The starting design is a nanobody that lies across helices and loops of a FadR family transcriptional regulator from Marinilactibacillus psychrotolerans, touching it with CDR2, CDR3 and part of the framework.

Target sequence: MENKTLVEITTQKILSYIQEHKLQIGDRLPNEFTLAEQLKVSRNTIREATKMLKSRNIIEVKQGSRIFINAKKD

Starting nanobody: EVQLVESGGGLVQAGGSLRLSCAASGSTLESGLIGWYRQAPGKQRVVVASIFPGGFTLYSNSVKGRFTISRDNAKNTVYLQMNSLKPEDTAVYYCWLLDENFGDYWGQGTQVTVSS

Predicted structure:
């Protein structure tokens, strides 16, 4: 039971943030810098933690670091 | 190993309803992030509804108010209740799971066809 990576832990914290704040489609999360500061991880860790969520359209990242609940139309 | 099996698709008239099911084996849906996606002919697969480990749900604007995602932990199954169906909802619908070990899994899809 070891070895949840820092990336995995960070991902869970981001998902918890979304649930706790009840973020809706199009709402903004803290940017990558702010998340890195709040969670005490590197910005690269934030980018890795969001990678799966981006690839599955749960979130989107605009202009480098701005993170939103995905608002893209189908 | 981990398998997701969608069911409940079919042919339905516009205005009708369908309920899709996604049954999981080899992993528990309760603690996962689960999404329903759809892919229309010639288009990209896109998320239409998701349910988070704590029960929080998100919907795309095109289905909000008409579709409801829900989870039955006892049956290890996620549902998509689709009401007020439109021809534009015609697609193959896929279930996706990101489990607590960050395993990423897809079902094989179920066809939904909405006729006018």
């Amino acid at each position: 039971m070891e070895n949840k990576t820092l990336v995995e832990i960070t991902t869970q914290k981001i998902l918890s943030y979304i649930q706790e704040h009840k973020l809706q489609i199009g709402d903004r999360l803290p940017n990558e810098f702010t998340l890195a500061e709040q969670l005490k991880v590197s910005r690269n860790t934030i980018r890795e933690a969001t990678k799966m969520l981006k690839s599955r359209n749960i979130i989107e990242v605009k202009q480098g670091s701005r993170i939103f609940i995905n608002a893209k139309k189908d | 190993e981990v398998q997701l099996v969608e069911s409940g698709g079919g042919l339905v008239q516009a205005g009708g309803s369908l309920r899709l099911s996604c049954a999981a084996s080899g992993s528990t849906l309760e603690s996962g992030l689960i999404g329903w996606y759809r892919q229309a002919p010639g288009k990209q697969r896109v998320v239409v509804a998701s349910i988070f480990p704590g029960g929080f749900t998100l919907y795309s604007n095109s289905v909000k108010g008409r579709f409801t995602i829900s989870r039955d932990n006892a049956k290890n199954t996620v549902y998509l209740q689709m009401n007020s169906l439109k021809p534009e909802d015609t697609a193959v619908y896929y279930c996706w799971l990101l489990d607590e070990n960050f395993g990423d899994y897809w079902g094989q899809g179920t066809q939904v066809t909405v006729s006018s």

In CDR2, F52 rests on target L15, I18 and Q19, while F56 covers target Q19, K22 and L23. In CDR3, F102 meets target E8, T11 and Q12, and D104 forms a salt bridge with target R56.

Numbering is sequential along each chain, and residues belong to the nanobody unless marked as the target's. Each mutant is compared with the parent sequence, the best design so far. All structures and outcomes here are computed, not measured.

## Mutant 1

Problem: What do P53->Y and E100->T do?

Solution: Predicted affinity decreases sharply. In the parent sequence, P53 grazes target Q19 and the E100 backbone hydrogen-bonds to target K4. The mutant has no reliable pose, so the cause is unclear.

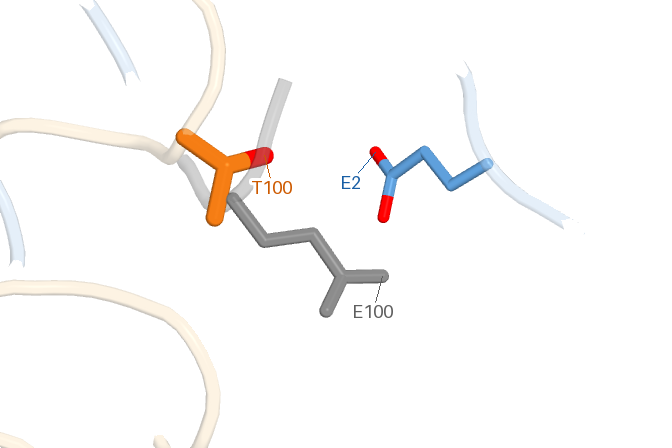
E100->T near target E2, with the old side chain gray, the new one orange and the target blue. In every panel, a dashed line is a polar contact in that particular model; the text follows the consensus of the predictions, so the two can differ.

## Mutant 2

Problem: How do F52->I and F102->N fare?

Solution: Predicted binding is much weaker, with no dependable pose. Both substitutions remove rings that lie against a target helix, so lost packing is a plausible cause.

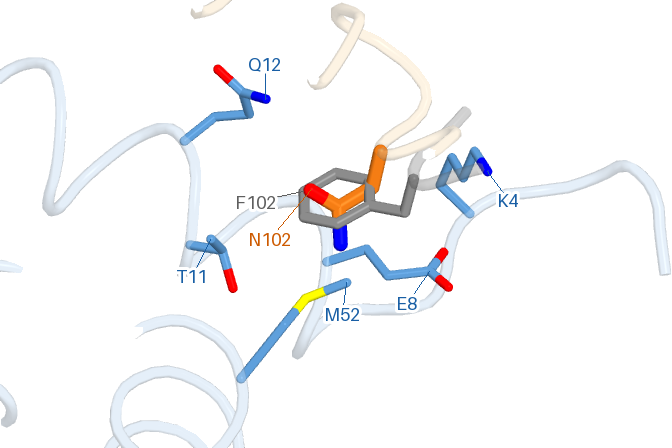
F102->N with target K4, E8, T11, Q12 and M52.

## Mutant 3

Problem: What about L33->M, F56->D and N101->Y?

Solution: By the model, this mutant is far less likely to bind, and its placement is uncertain. L33 and N101 only brush the target, so suspicion falls on trading F56's broad ring for a small, charged group.

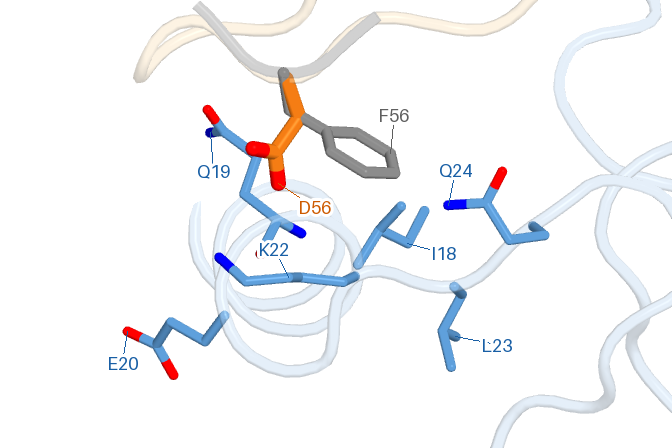
F56->D overlaid on the parent's pose, near target Q19, K22 and L23.

## Mutant 4

Problem: What follows from Y59->M, L98->I and E100->G?

Solution: They are predicted to destabilize the complex greatly. No clear pose emerges, but isoleucine may fit poorly where L98 meets target M52, and glycine may loosen CDR3.

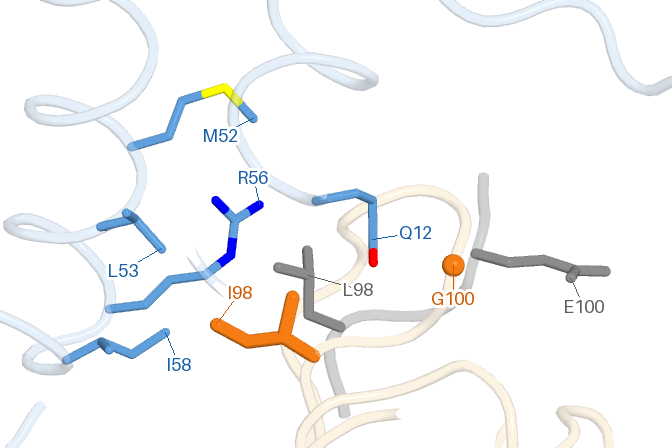
L98->I and E100->G with target Q12, M52, R56 and I58.

## Mutant 5

Problem: How do T57->A and L58->M affect the complex?

Solution: Predicted affinity increases, and both enter the parent sequence. T57 has no steady contact, whereas the A57 backbone hydrogen-bonds to target Q24. M58 keeps leucine's contacts with target Q24 and I69 and adds target L23 and I25, suggesting that a long, flexible side chain suits this mostly hydrophobic patch.

The pose also shifts. Y37 leaves target R56, V47 moves from target N57 to I25, and R45 pairs backbones with target K73. Neither substitution can be credited alone.

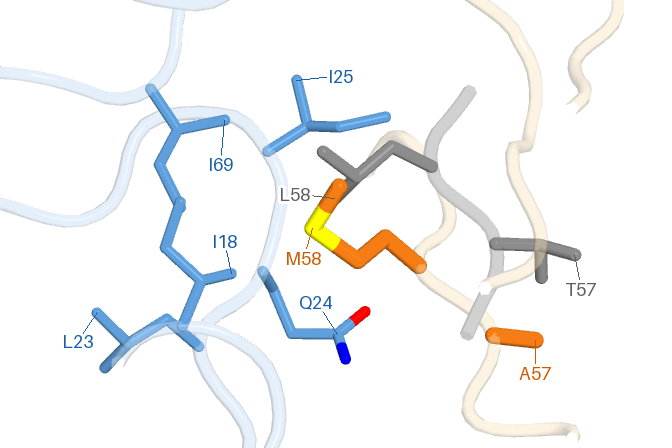
T57->A and L58->M with target L23, Q24, I25 and I69.

## Mutant 6

Problem: What happens with G54->T, E100->P and N101->S?

Solution: Predicted binding is about the same, so the parent sequence stays. T54 gains a hydrogen bond to target Q19, and position 100's backbone bond moves from target K4 to Q12. F56 loses target L23, perhaps offsetting the gain.

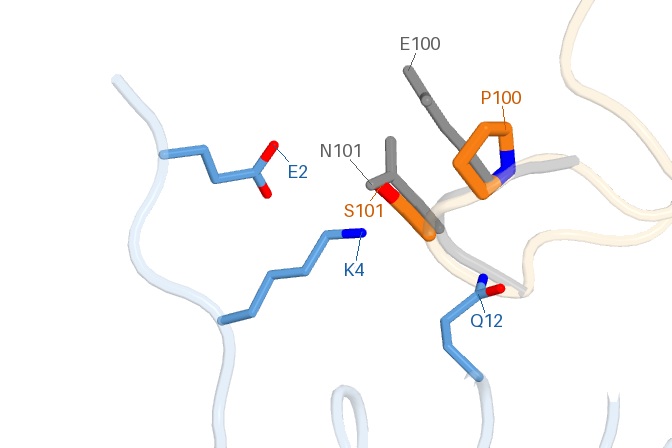
E100->P and N101->S with target E2, K4 and Q12.

## Mutant 7

Problem: What if S31->A accompanies G54->T and E100->P?

Solution: Predicted affinity is essentially unchanged, and nothing is kept. T54 again bonds to target Q19 as F56 loses target L23. P100 gives up the bond to target K4, and position 31 has no steady contact either way.

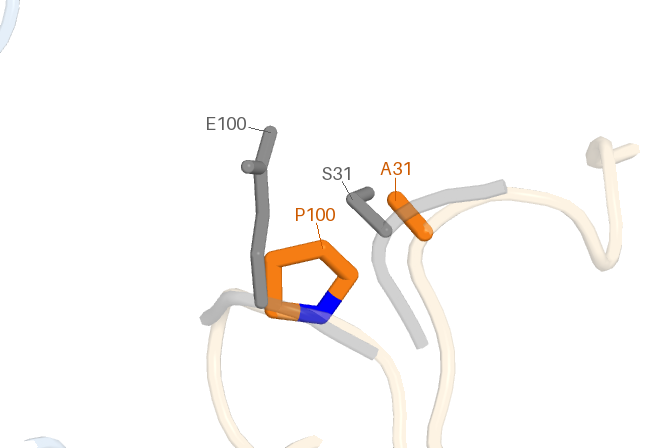
E100->P and S31->A, with no target residue close enough to draw.

## Mutant 8

Problem: How does the combination L29->S, G54->T and N101->S do?

Solution: Predicted binding is stronger, making this the parent sequence. Where glycine only grazes target Q19, threonine, with its hydroxyl group, makes a hydrogen bond. Position 101's light touch moves from target K4 to E8, F56 loses target L23, and position 29 stays off the interface.

The T54 bond also appears in both neutral mutants, so contacts alone do not explain the gain. Adding S29 or retaining E100 may matter.

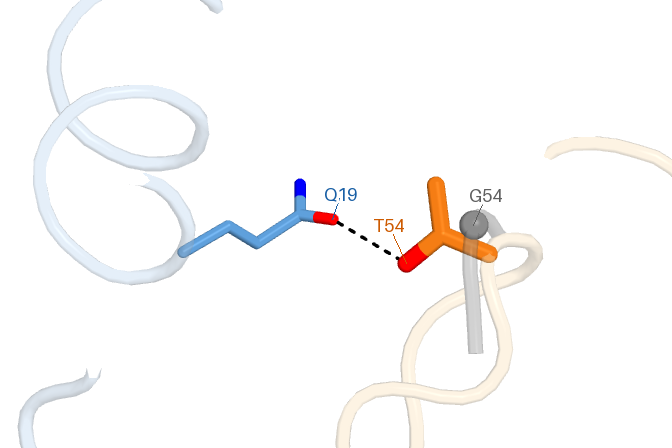
G54->T beside target Q19.

## Mutant 9

Problem: What do A57->K and F102->N change?

Solution: Predicted affinity falls steeply. K57 preserves the backbone bond to target Q24. N102 hydrogen-bonds to target T11 but loses the ring's packing on target E8, Q12 and L15. A small polar group seems a poor exchange for that coverage, even with a new salt bridge from E100 to target K4.

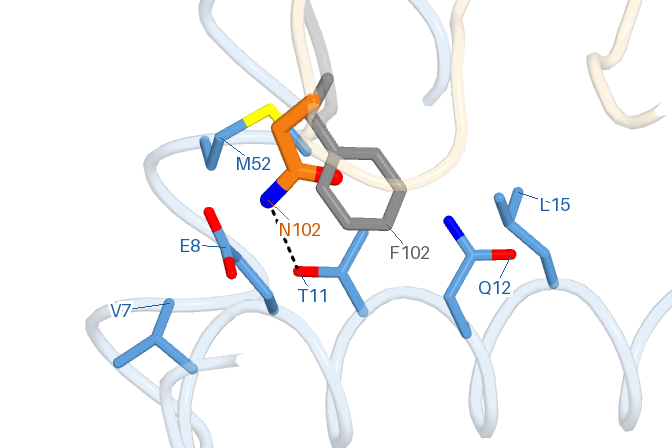
F102->N with target E8, T11, Q12, L15 and M52.

## Mutant 10

Problem: What comes of Y59->H, L98->K and D104->E?

Solution: The model finds binding far less likely and settles on no pose. L98 lies against target R56 and I58, so lysine might put a positive charge beside the arginine. E104 could also alter the salt bridge there.

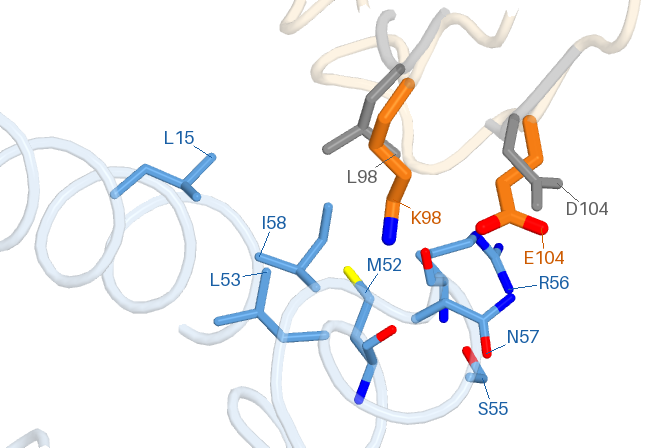
L98->K and D104->E overlaid on the parent's pose, near target M52, R56 and I58.

## Mutant 11

Problem: How about F52->N with F56->L?

Solution: Predicted binding weakens greatly, leaving no trustworthy pose. Both original rings press on target Q19 and its neighbours, and smaller side chains probably cover less of that surface.

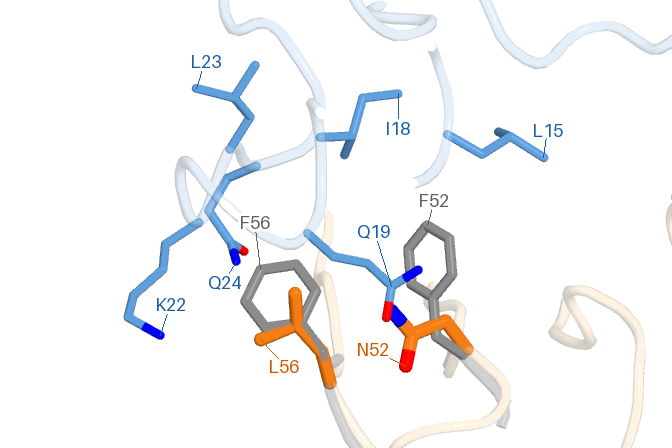
F52->N and F56->L overlaid on the parent's pose, near target L15, I18, Q19 and K22.

## Mutant 12

Problem: What is the effect of F56->L, F102->H and G103->D?

Solution: A large destabilization is predicted, and the pose is unresolved. Position 56 loses its ring, while histidine brings polarity to where F102 meets target L15 and M52. Either could contribute, as could losing glycine's flexibility.

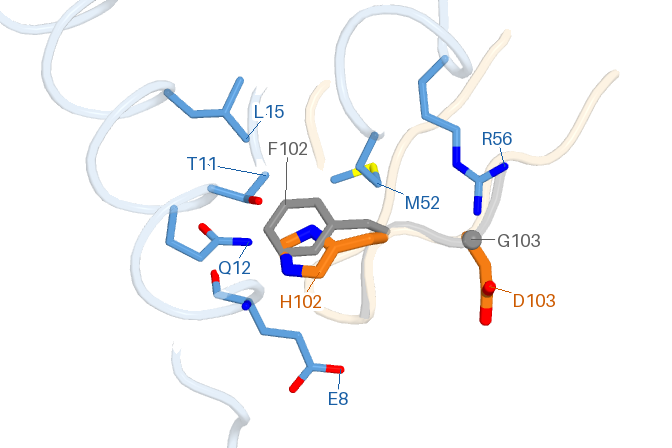
F102->H and G103->D with target T11, L15, M52 and R56.

## Mutant 13

Problem: Where do T54->I, Y59->W and S101->G lead?

Solution: Predicted affinity decreases markedly. I54 touches target Q19, but its side chain cannot hydrogen-bond. W59 keeps the backbone bond to target Q24, while neighbouring M58 loses target I69. Both losses may count.

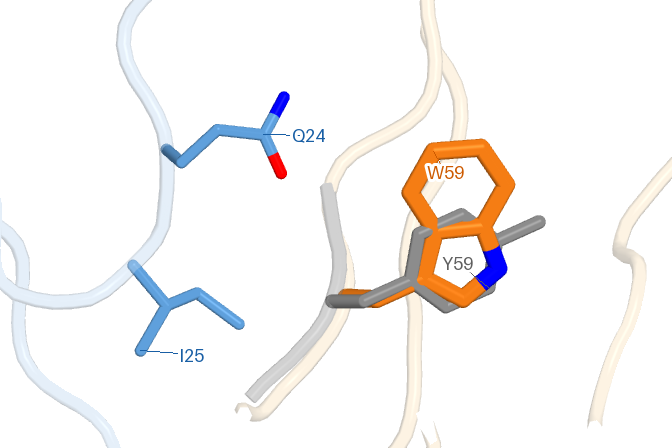
Y59->W beside target Q24 and I25.

## Mutant 14

Problem: How do F52->A, S101->K and F102->L perform?

Solution: The mutant is much less likely to bind, by the model. Without a credible pose, the best guess is that alanine and leucine cannot replace the rings flanking target L15.

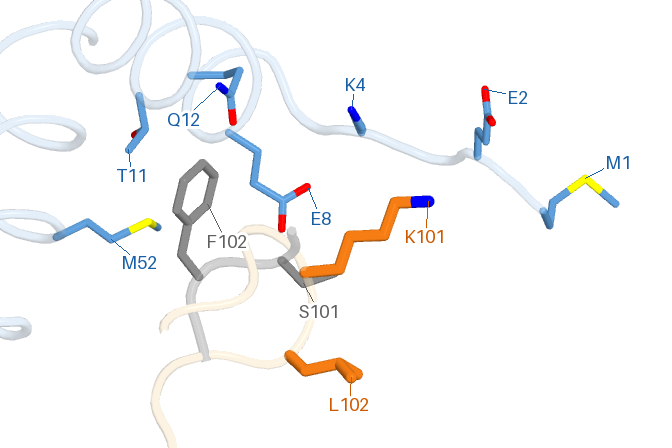
F102->L and S101->K overlaid on the parent's pose, near target K4, E8, T11 and Q12.

## Mutant 15

Problem: What results from Y59->H and F102->I?

Solution: Predicted binding is far weaker. H59 retains the backbone bond to target Q24, though M58 loses target I69. I102 still reaches target T11 and M52 but no longer covers target E8, Q12 and L15, suggesting that hydrophobicity alone is insufficient here.

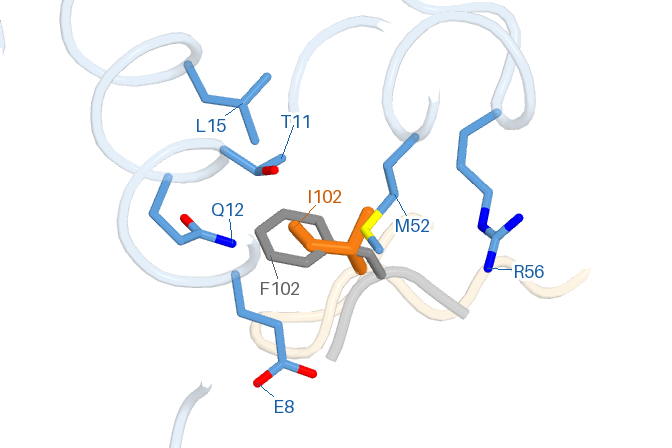
F102->I with target E8, T11, Q12, L15 and M52.

## Mutant 16

Problem: What about F52->N, L98->M and F102->M?

Solution: They are predicted to destabilize the complex severely. The new contacts are uncertain, but flexible methionines and a polar asparagine may fail to reproduce the packing around target L15, M52 and I58.

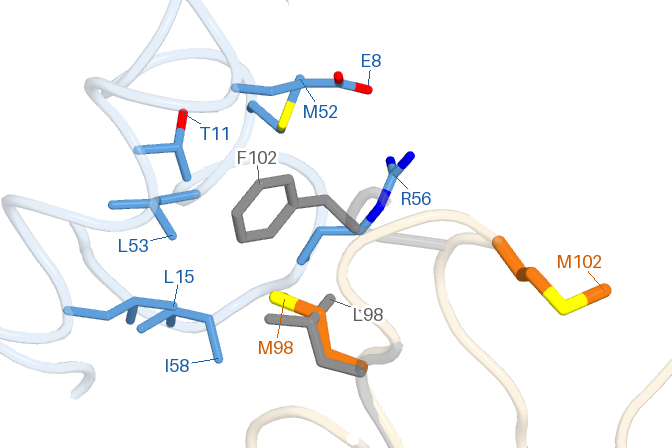
F102->M and L98->M with target L15, M52, R56 and I58.

## Mutant 17

Problem: What do L33->F, F56->I and D104->H do together?

Solution: Predicted affinity drops sharply. F33 sits more closely on target I58, but I56 loses target K22, and H104 touches target R56 without the salt bridge. The contacts do not show which change dominates.

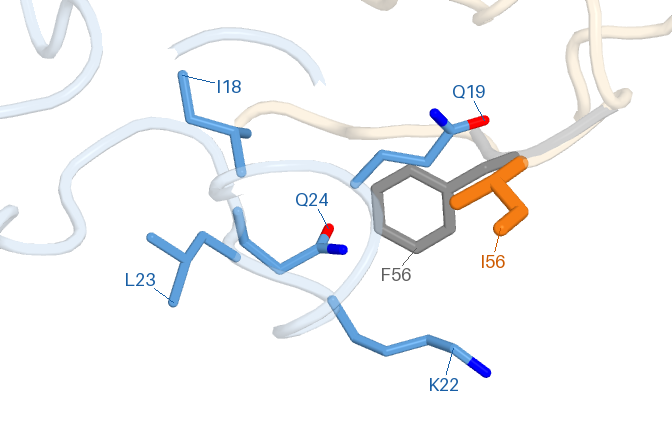
F56->I with target Q19, K22 and L23.

## Mutant 18

Problem: How do F52->L, F56->W and L98->V turn out?

Solution: Binding is predicted to be much weaker. W56 keeps the old packing and adds a hydrogen bond to the target L23 backbone. However, L52 merely brushes target L15, V98 loses target I58, and F102 loses target Q12. The thinner packing probably outweighs the new bond.

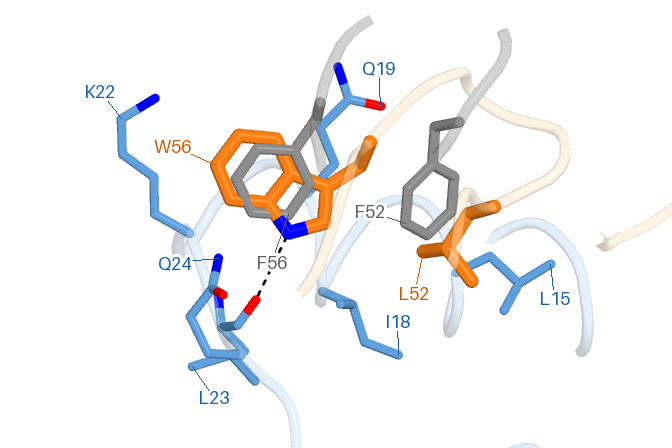
F56->W and F52->L with target L15, I18, Q19, K22 and L23.

## Mutant 19

Problem: What happens with E30->S, G32->L and D104->S?

Solution: Predicted affinity increases, and all three are kept. G32 has no steady contact, but leucine supplies a nonpolar side chain that rests on target Q12 and L15, a plausible source of the gain. Position 30 remains off the interface. S104 gives up the salt bridge to target R56 and L98 loses target I58, so neither contact appears essential.

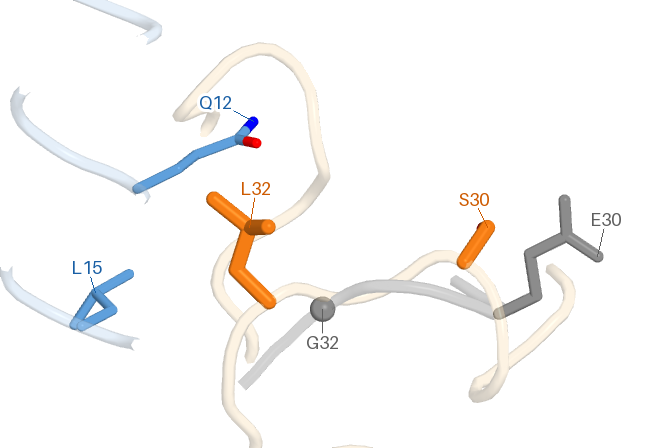
G32->L and E30->S with target Q12 and L15.

## The resulting design

Mutant 19 is the best overall, carrying L29->S, E30->S, G32->L, G54->T, T57->A, L58->M, N101->S and D104->S. Its predicted binding is far stronger than the starting design's, with moderate confidence in the modelled interface.

Final sequence: EVQLVESGGGLVQAGGSLRLSCAASGSTSSSLLIGWYRQAPGKQRVVVASIFPTGFAMYSNSVKGRFTISRDNAKNTVYLQMNSLKPEDTAVYYCWLLDESFGSYWGQGTQVTVSS

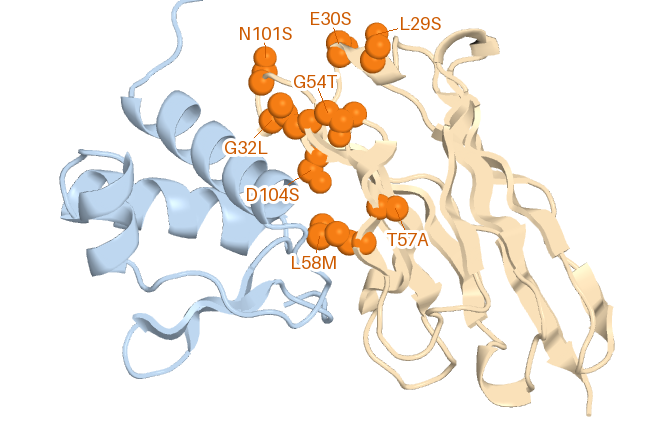
The final complex, with the target pale blue, the nanobody pale orange and its changed side chains as orange spheres.

## What this target wants

The predictions favor broad packing along the target helix from E8 to Q19, supplied by phenylalanines at nanobody positions 52, 56 and 102 and leucine at 32. They also favor methionine at 58 against target L23, I25 and I69, and a small hydrogen-bonding residue at 54 facing target Q19. The backbones of positions 57 and 59 hold target Q24, while L98 rests on target R56.

The main thing to avoid is making those aromatic positions smaller or more polar. Every mutant that replaces one of the phenylalanines, or L98, has much weaker predicted binding, although none of those substitutions is tested alone. Preserving this packing appears to matter more than keeping the salt bridge to target R56.